The target is a bacterial dinitrogenase iron-molybdenum cofactor biosynthesis domain-containing protein.

Target sequence: MKLAVPTSDGKNISKHVALSKFFYIYEDSKQVDKIENPLVENLKESSAPLHTHEGRGLGAGRIIPSLIAQKGVEVFLAREIGDGMRANMQRMGIKCIETQEKNIEQALSVI

Starting minibinder sequence: QIVETMEEAREVMLRIMERLADLAEDGKLTKRNGNDVYRRELAEFERLYAGNPGVDPARVRRQFERLFALLMDDFDDDEAARRRAAQ

All structures and binding changes here are computed predictions, not measurements.

Round 1. If the binder had glutamine in place of Glu18, would predicted binding suffer?

Result: Yes, it would. Glu18, in the binder's first helix, only grazes target His16 and Leu19, yet the mutant cannot be placed reliably on the target. Such light contact does not explain the loss. The starting design remains the incumbent, the best so far.

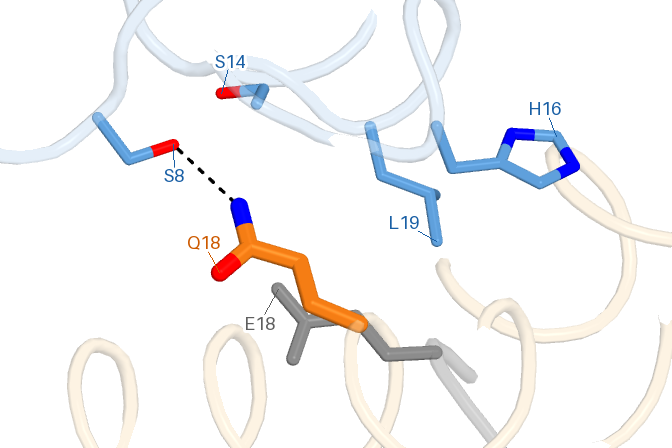
Glutamine in place of Glu18 near target His16 and Leu19, with the old side chain gray, the new one orange and target residues blue. Throughout, dashed lines are the polar contacts of just the one model drawn; the text goes by what most predictions agree on, which may be fewer bonds.

Round 2. Is predicted binding worse or better with phenylalanine in place of Arg66 and isoleucine in place of Leu67?

Result: Much worse, with no dependable binding arrangement. In the incumbent's third helix, Arg66 skims target Asn42 and Leu50, while Leu67 rests against target Leu43. Either a bulky ring or branching close to the backbone could spoil this fit. Both mutations are dropped.

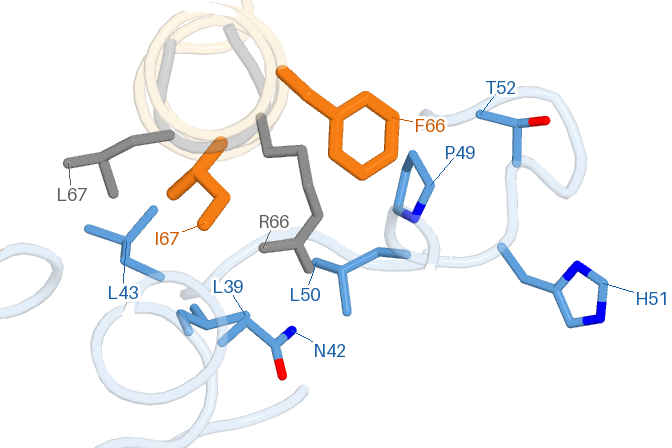
Phenylalanine in place of Arg66 and isoleucine in place of Leu67, near target Asn42, Leu43 and Leu50.

Round 3. How do tyrosine in place of Ala21 and glutamine in place of Glu25 affect predicted affinity?

Result: Affinity increases greatly. In the first helix, Ala21 touches only target His16, whereas the tyrosine also covers target Ala18 and Leu19. Glu25 sits near a like charge, target Glu80, to which the neutral glutamine instead hydrogen-bonds. Added burial and relieved repulsion may both contribute. This design becomes the incumbent.

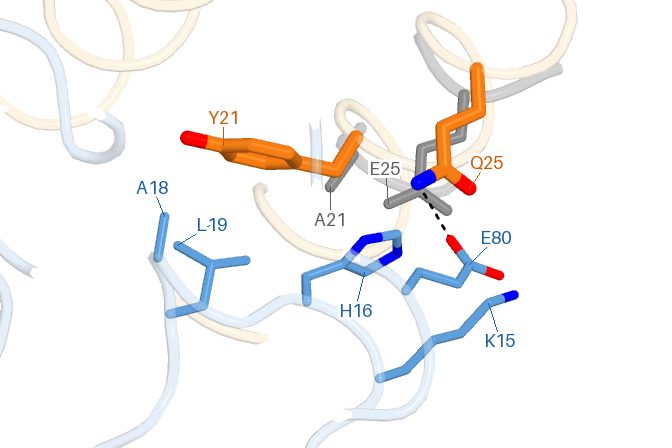
Tyrosine in place of Ala21 and glutamine in place of Glu25, with target His16, Ala18, Leu19 and Glu80.

Round 4. What do methionine in place of Arg66 and phenylalanine in place of Asp78 do to predicted affinity?

Result: They lower it. Arg66 only brushes the target, but Asp78, in the third helix, hydrogen-bonds to the backbone of target Asp83 and Gly84, which a phenylalanine side chain cannot do. Neither replacement keeps a stable contact, and the binder shifts, losing its Gln63 and Leu67 contacts with target Leu43. The incumbent stays.

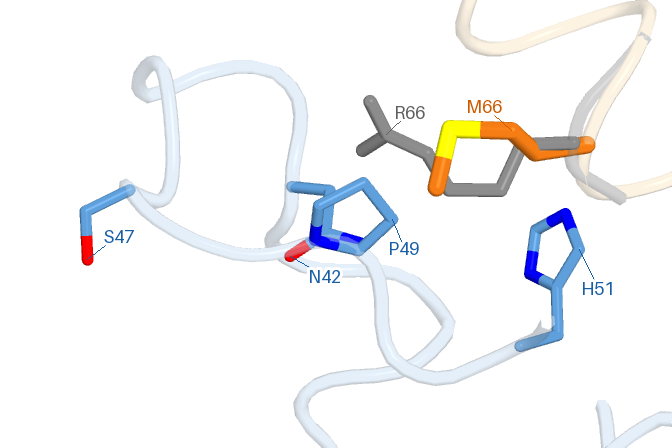
Methionine in place of Arg66, near target Asn42 and Ser47.

Round 5. What do lysine in place of Arg10, arginine in place of Asp22 and phenylalanine in place of Leu67 do to the modelled strength of the complex?

Result: They weaken it severely, leaving the binder's placement uncertain. In the incumbent, Arg10 and Leu67 both touch target Leu43, and Asp22, in the first helix, forms a salt bridge with target Lys15 and a hydrogen bond to target His16. Reversing that charge is a plausible culprit, though not tested alone. None is kept.

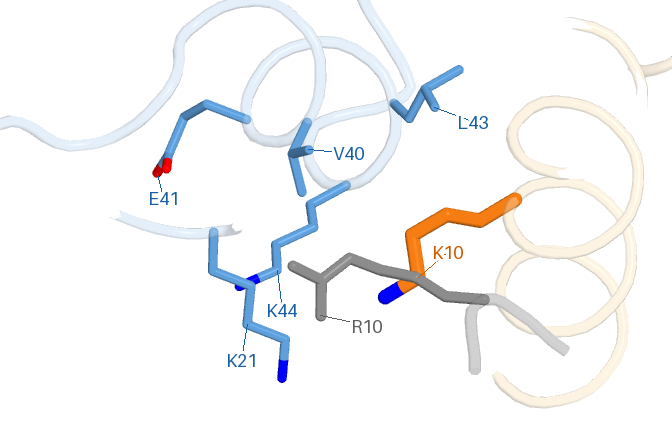
Lysine in place of Arg10, near target Lys21, Leu43 and Lys44.

Round 6. Good or bad for predicted binding: alanine in place of Tyr21 and serine in place of Gln25?

Result: Very bad, and no convincing complex emerges. Alanine lacks the ring that covers target His16, Ala18 and Leu19, and serine may be too short to reach target Glu80. The incumbent keeps the larger pair.

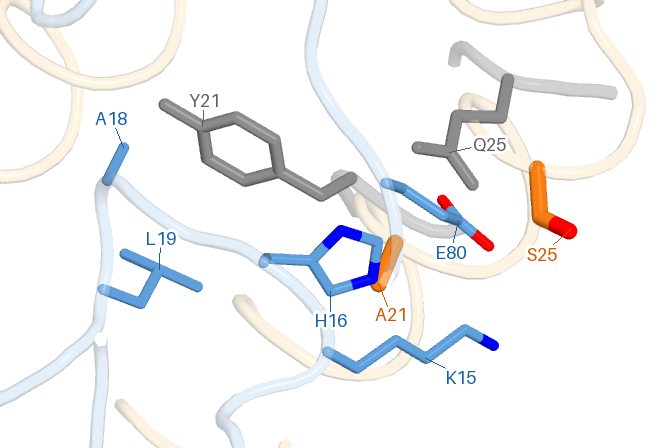
Alanine in place of Tyr21 and serine in place of Gln25, overlaid on the incumbent's pose near target His16, Leu19 and Glu80.

Round 7. With valine in place of Ala81, would predicted binding suffer?

Result: Yes, it would. Late in the third helix, either side chain touches target Asp83. Binder Asp78 gains packing against that residue while binder Arg82 loses it, a trade that does not clearly explain the decline. Alanine stays.

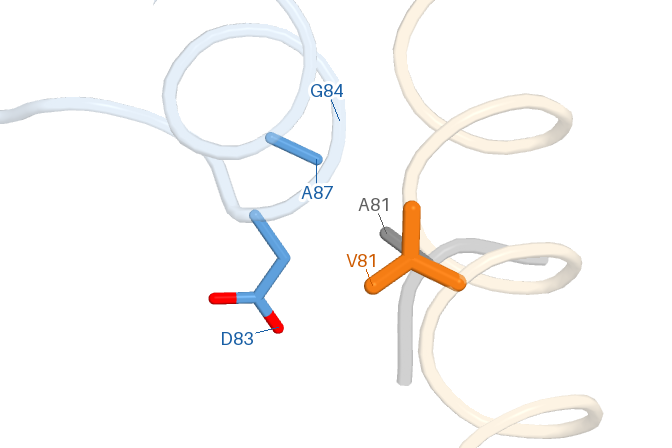
Valine in place of Ala81, near target Asp83 and Ala87.

Round 8. Is predicted binding worse or better with tryptophan in place of Glu11 and histidine in place of Asp22?

Result: Far worse, with no trustworthy placement. These first-helix acids form salt bridges, Glu11 with target Lys21 and Asp22 with target Lys15. Removing both negative charges probably costs those attractions, and the incumbent stands.

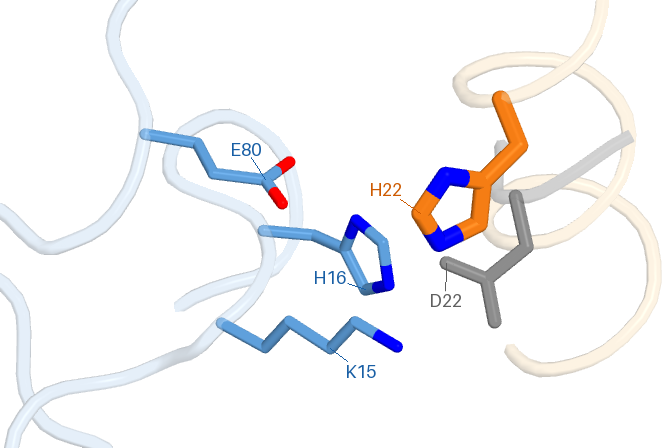
Histidine in place of Asp22, near target Lys15 and His16.

Round 9. How do tyrosine in place of Arg10 and isoleucine in place of Leu70 affect predicted affinity?

Result: Affinity increases. Arg10 lies close to the like charges of target Lys21 and Lys44. Tyrosine removes that repulsion, keeps contact with target Leu43 and Lys44, and hydrogen-bonds to the Leu43 backbone. In the third helix, Ile70 keeps target Gly59 but loses target Leu39. Tyrosine looks the likelier contributor, though it is not isolated. Both enter the incumbent.

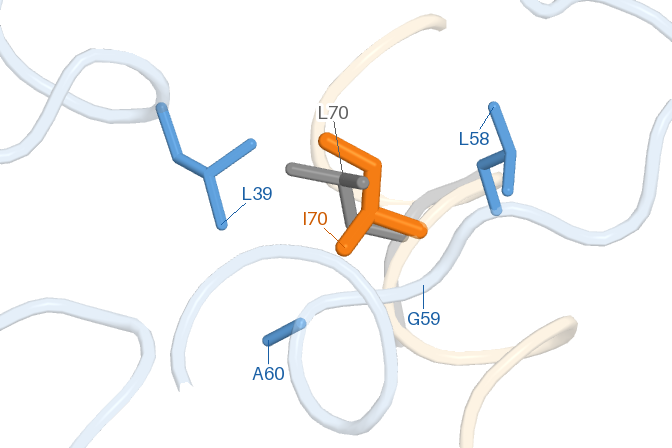
Isoleucine in place of Leu70, near target Leu39, Gly59 and Ala60.

Round 10. What do histidine in place of Arg59, leucine in place of Arg62 and isoleucine in place of Arg82 do to predicted affinity?

Result: They lower it. All lie in the third helix. His59 trades a hydrogen bond to the backbone of target Lys44 for one to target Leu43, and position 62 makes no lasting contact either way. Ile82 gives up a salt bridge with target Asp83, perhaps costly when nothing polar replaces it. The arginines stay.

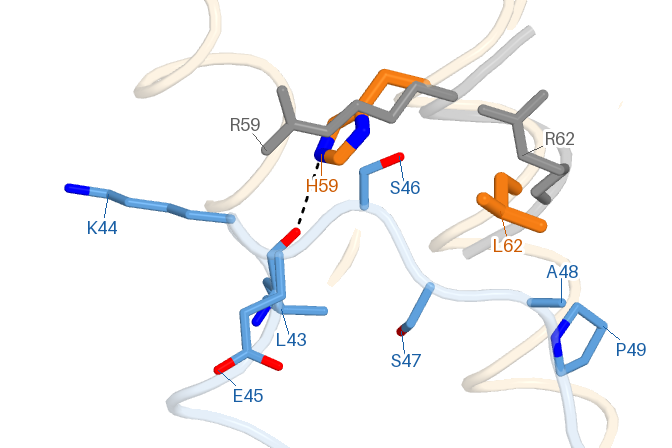
Histidine in place of Arg59 and leucine in place of Arg62, near target Leu43, Lys44 and Ser46.

Round 11. What does glutamine in place of Asp73 do to the modelled strength of the complex?

Result: It strengthens it. From the third helix, Asp73 reaches only target Gly57, while glutamine lies along target Gly57, Leu58 and Gly59. Binder Ile70 also picks up target Ala60. A longer, neutral side chain seems to suit this glycine-rich loop, and Gln73 joins the incumbent.

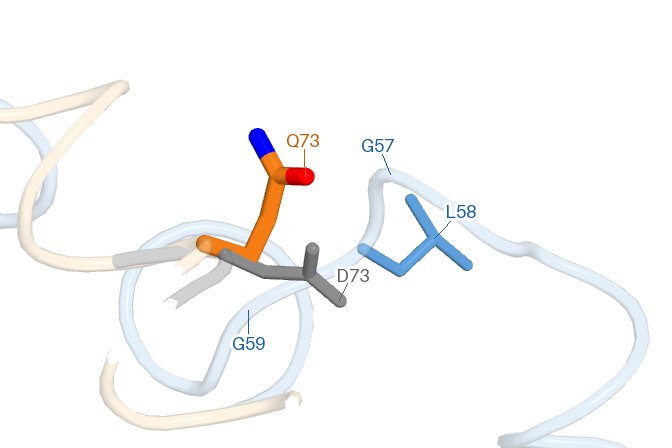
Glutamine in place of Asp73, beside target Gly57, Leu58 and Gly59.

Round 12. Good or bad for predicted binding: asparagine in place of Tyr21 and glutamate in place of Arg59?

Result: Very bad, with the binder's position unresolved. Asparagine cannot match the ring's coverage of target His16, Ala18 and Leu19. Arg59 only skims target Lys44 and Glu45, but an acid there might repel the latter. Neither mutation is retained.

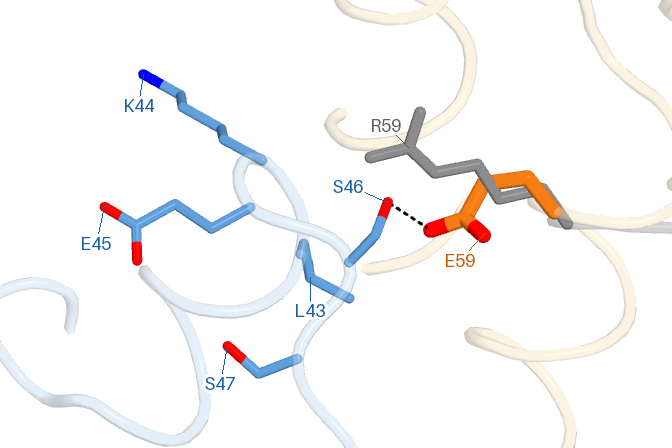
Glutamate in place of Arg59, near target Lys44 and Glu45.

Round 13. With glutamate in place of Arg62, leucine in place of Phe75 and valine in place of Ala81, would predicted binding suffer?

Result: No, it would improve. Third-helix positions 62 and 75 have no persistent target contact before or after, while Val81 now reaches target Ala87 as well as Asp83. Valine alone hurt in round 7, so any benefit apparently depends on the surrounding sequence. All three pass into the incumbent.

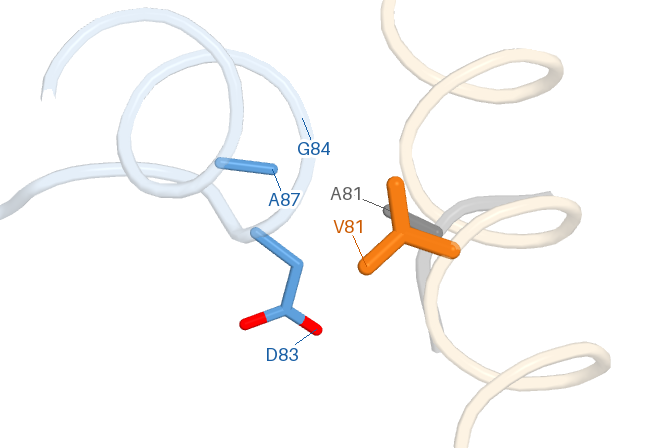
Valine in place of Ala81, with target Asp83, Gly84 and Ala87.

Round 14. Is predicted binding worse or better with asparagine in place of Glu18?

Result: Neither; it is essentially unchanged. Both side chains lie against target His16 and Leu19. The charge seems dispensable in this design, although glutamine hurt in the starting one. The incumbent keeps Glu18.

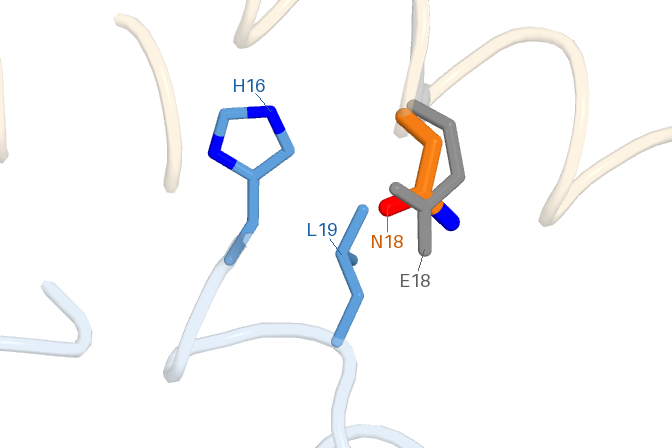
Asparagine in place of Glu18, beside target His16 and Leu19.

Round 15. How does asparagine in place of Leu14 affect predicted affinity?

Result: Affinity decreases sharply, and no reliable complex is found. Leu14, in the first helix, nestles against target Leu43. A polar amide probably makes a poor partner for that greasy side chain. Leucine stays.

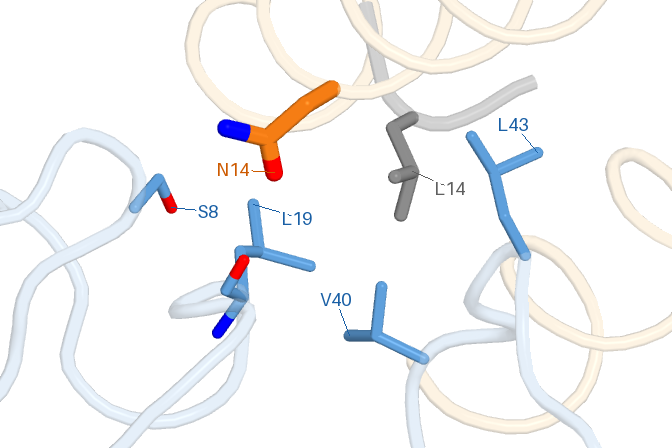
Asparagine in place of Leu14, near target Leu19, Val40 and Leu43.

Round 16. What do arginine in place of Gln73 and tyrosine in place of Asp74 do to predicted affinity?

Result: They lower it greatly, leaving the docking in doubt. Gln73 follows the target's glycine-rich loop, and neighboring Asp74 hydrogen-bonds to the backbone of target Ala60 and Gly61. Larger residues may crowd this close approach, and tyrosine is unlikely to reproduce those bonds. The incumbent holds.

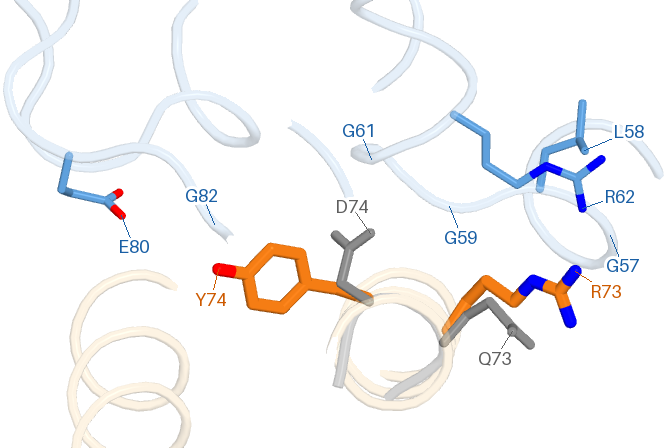
Arginine in place of Gln73 and tyrosine in place of Asp74, near target Gly57, Gly59 and Gly61.

Round 17. What do tyrosine in place of Arg59, glutamate in place of Gln63 and glutamine in place of Leu67 do to the modelled strength of the complex?

Result: They weaken it greatly, and the binder finds no credible position. In the incumbent, Arg59 hydrogen-bonds to the backbone of target Ser46, Gln63 leans on target Leu43, and Leu67 grazes target Leu39 and Leu43. Extra charge and polarity beside those leucines may be to blame. All are discarded.

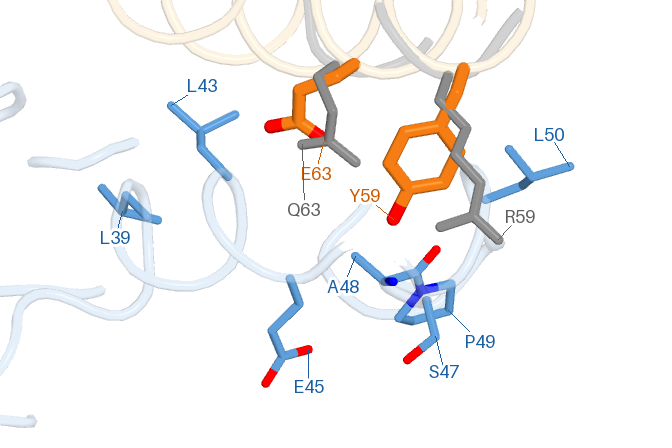
Tyrosine in place of Arg59 and glutamate in place of Gln63, overlaid on the incumbent's pose near target Leu43 and Ser47.

Round 18. Good or bad for predicted binding: tyrosine in place of Glu18 and alanine in place of Val81?

Result: Very bad. Tyr18 still touches target His16 and Leu19, and its backbone hydrogen-bonds to His16, but Ala81 falls short of target Ala87. Binder Gln25, Arg59 and Ile70 also lose contacts, suggesting a wider disturbance that cannot be assigned to either mutation. The incumbent stays.

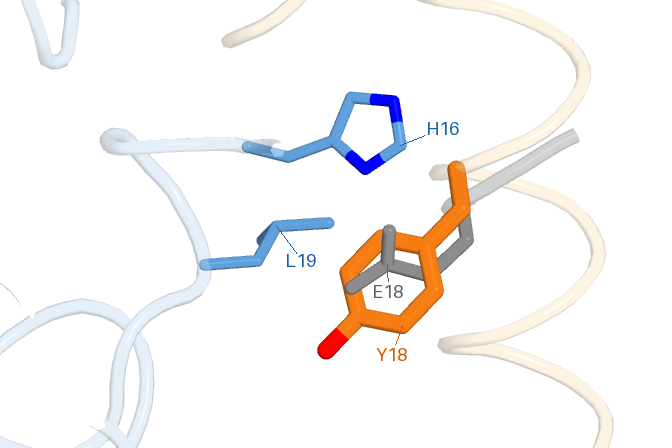
Tyrosine in place of Glu18, beside target His16 and Leu19.

Round 19. With histidine in place of Glu62 and asparagine in place of Arg82, would predicted binding suffer?

Result: No, it would hold about steady. Glu62 has no lasting target contact, and histidine merely brushes target Leu50. Asn82 replaces the salt bridge to target Asp83 with a hydrogen bond, which may be enough. Neither is carried forward.

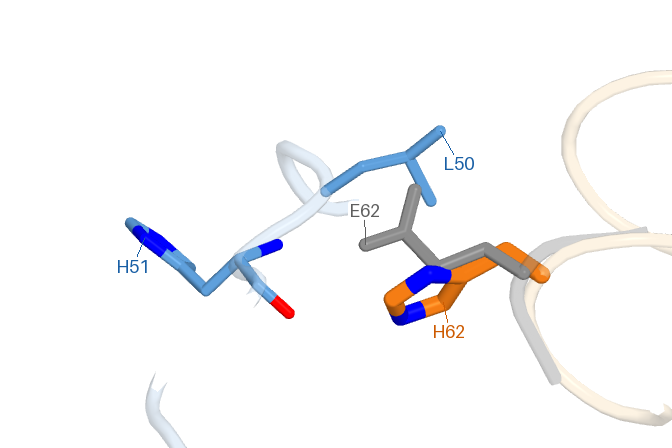
Histidine in place of Glu62, near target Leu50 and His51.

The best design is the incumbent from round 13, predicted to bind far better than the start. It carries Tyr10, Tyr21, Gln25, Glu62, Ile70, Gln73, Leu75 and Val81.

Final sequence: QIVETMEEAYEVMLRIMERLYDLAQDGKLTKRNGNDVYRRELAEFERLYAGNPGVDPARVREQFERLFAILMQDLDDDEAVRRRAAQ

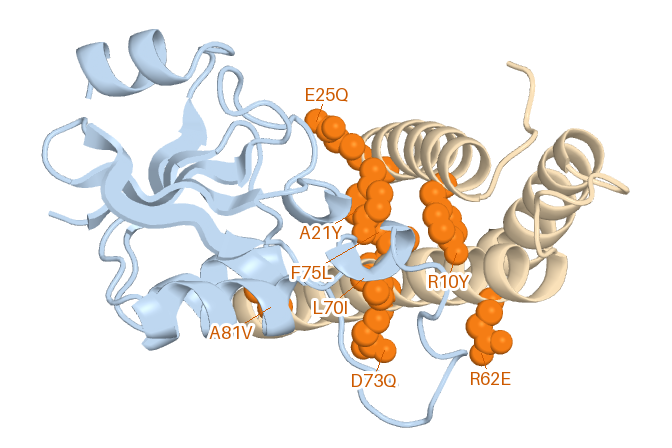
The whole final complex, with the target pale blue, the binder pale orange and side chains that differ from the start as orange spheres.

On the binder's first helix, the predictions favor hydrophobic Leu14 and uncharged, aromatic Tyr10 against target Leu43. They also favor a large ring at 21 over target His16, Ala18 and Leu19, an acid at 22 for target Lys15, and a neutral amide at 25 for target Glu80.

On the third helix, they favor nonpolar Ile70 and neutral Gln73 along the glycine-rich loop, with Asp74 and Asp78 bonding to the target's backbone. A polar partner at 82 appears to suit target Asp83, while valine at 81 depends on context.

The predictions argue against polarity at 14, smaller residues at 21, bulky rings replacing the backbone-binding aspartates, and like charges facing the target's. Most of these preferences are inferred from combined mutations; only those at 14 and 73 also have clear support from a single change.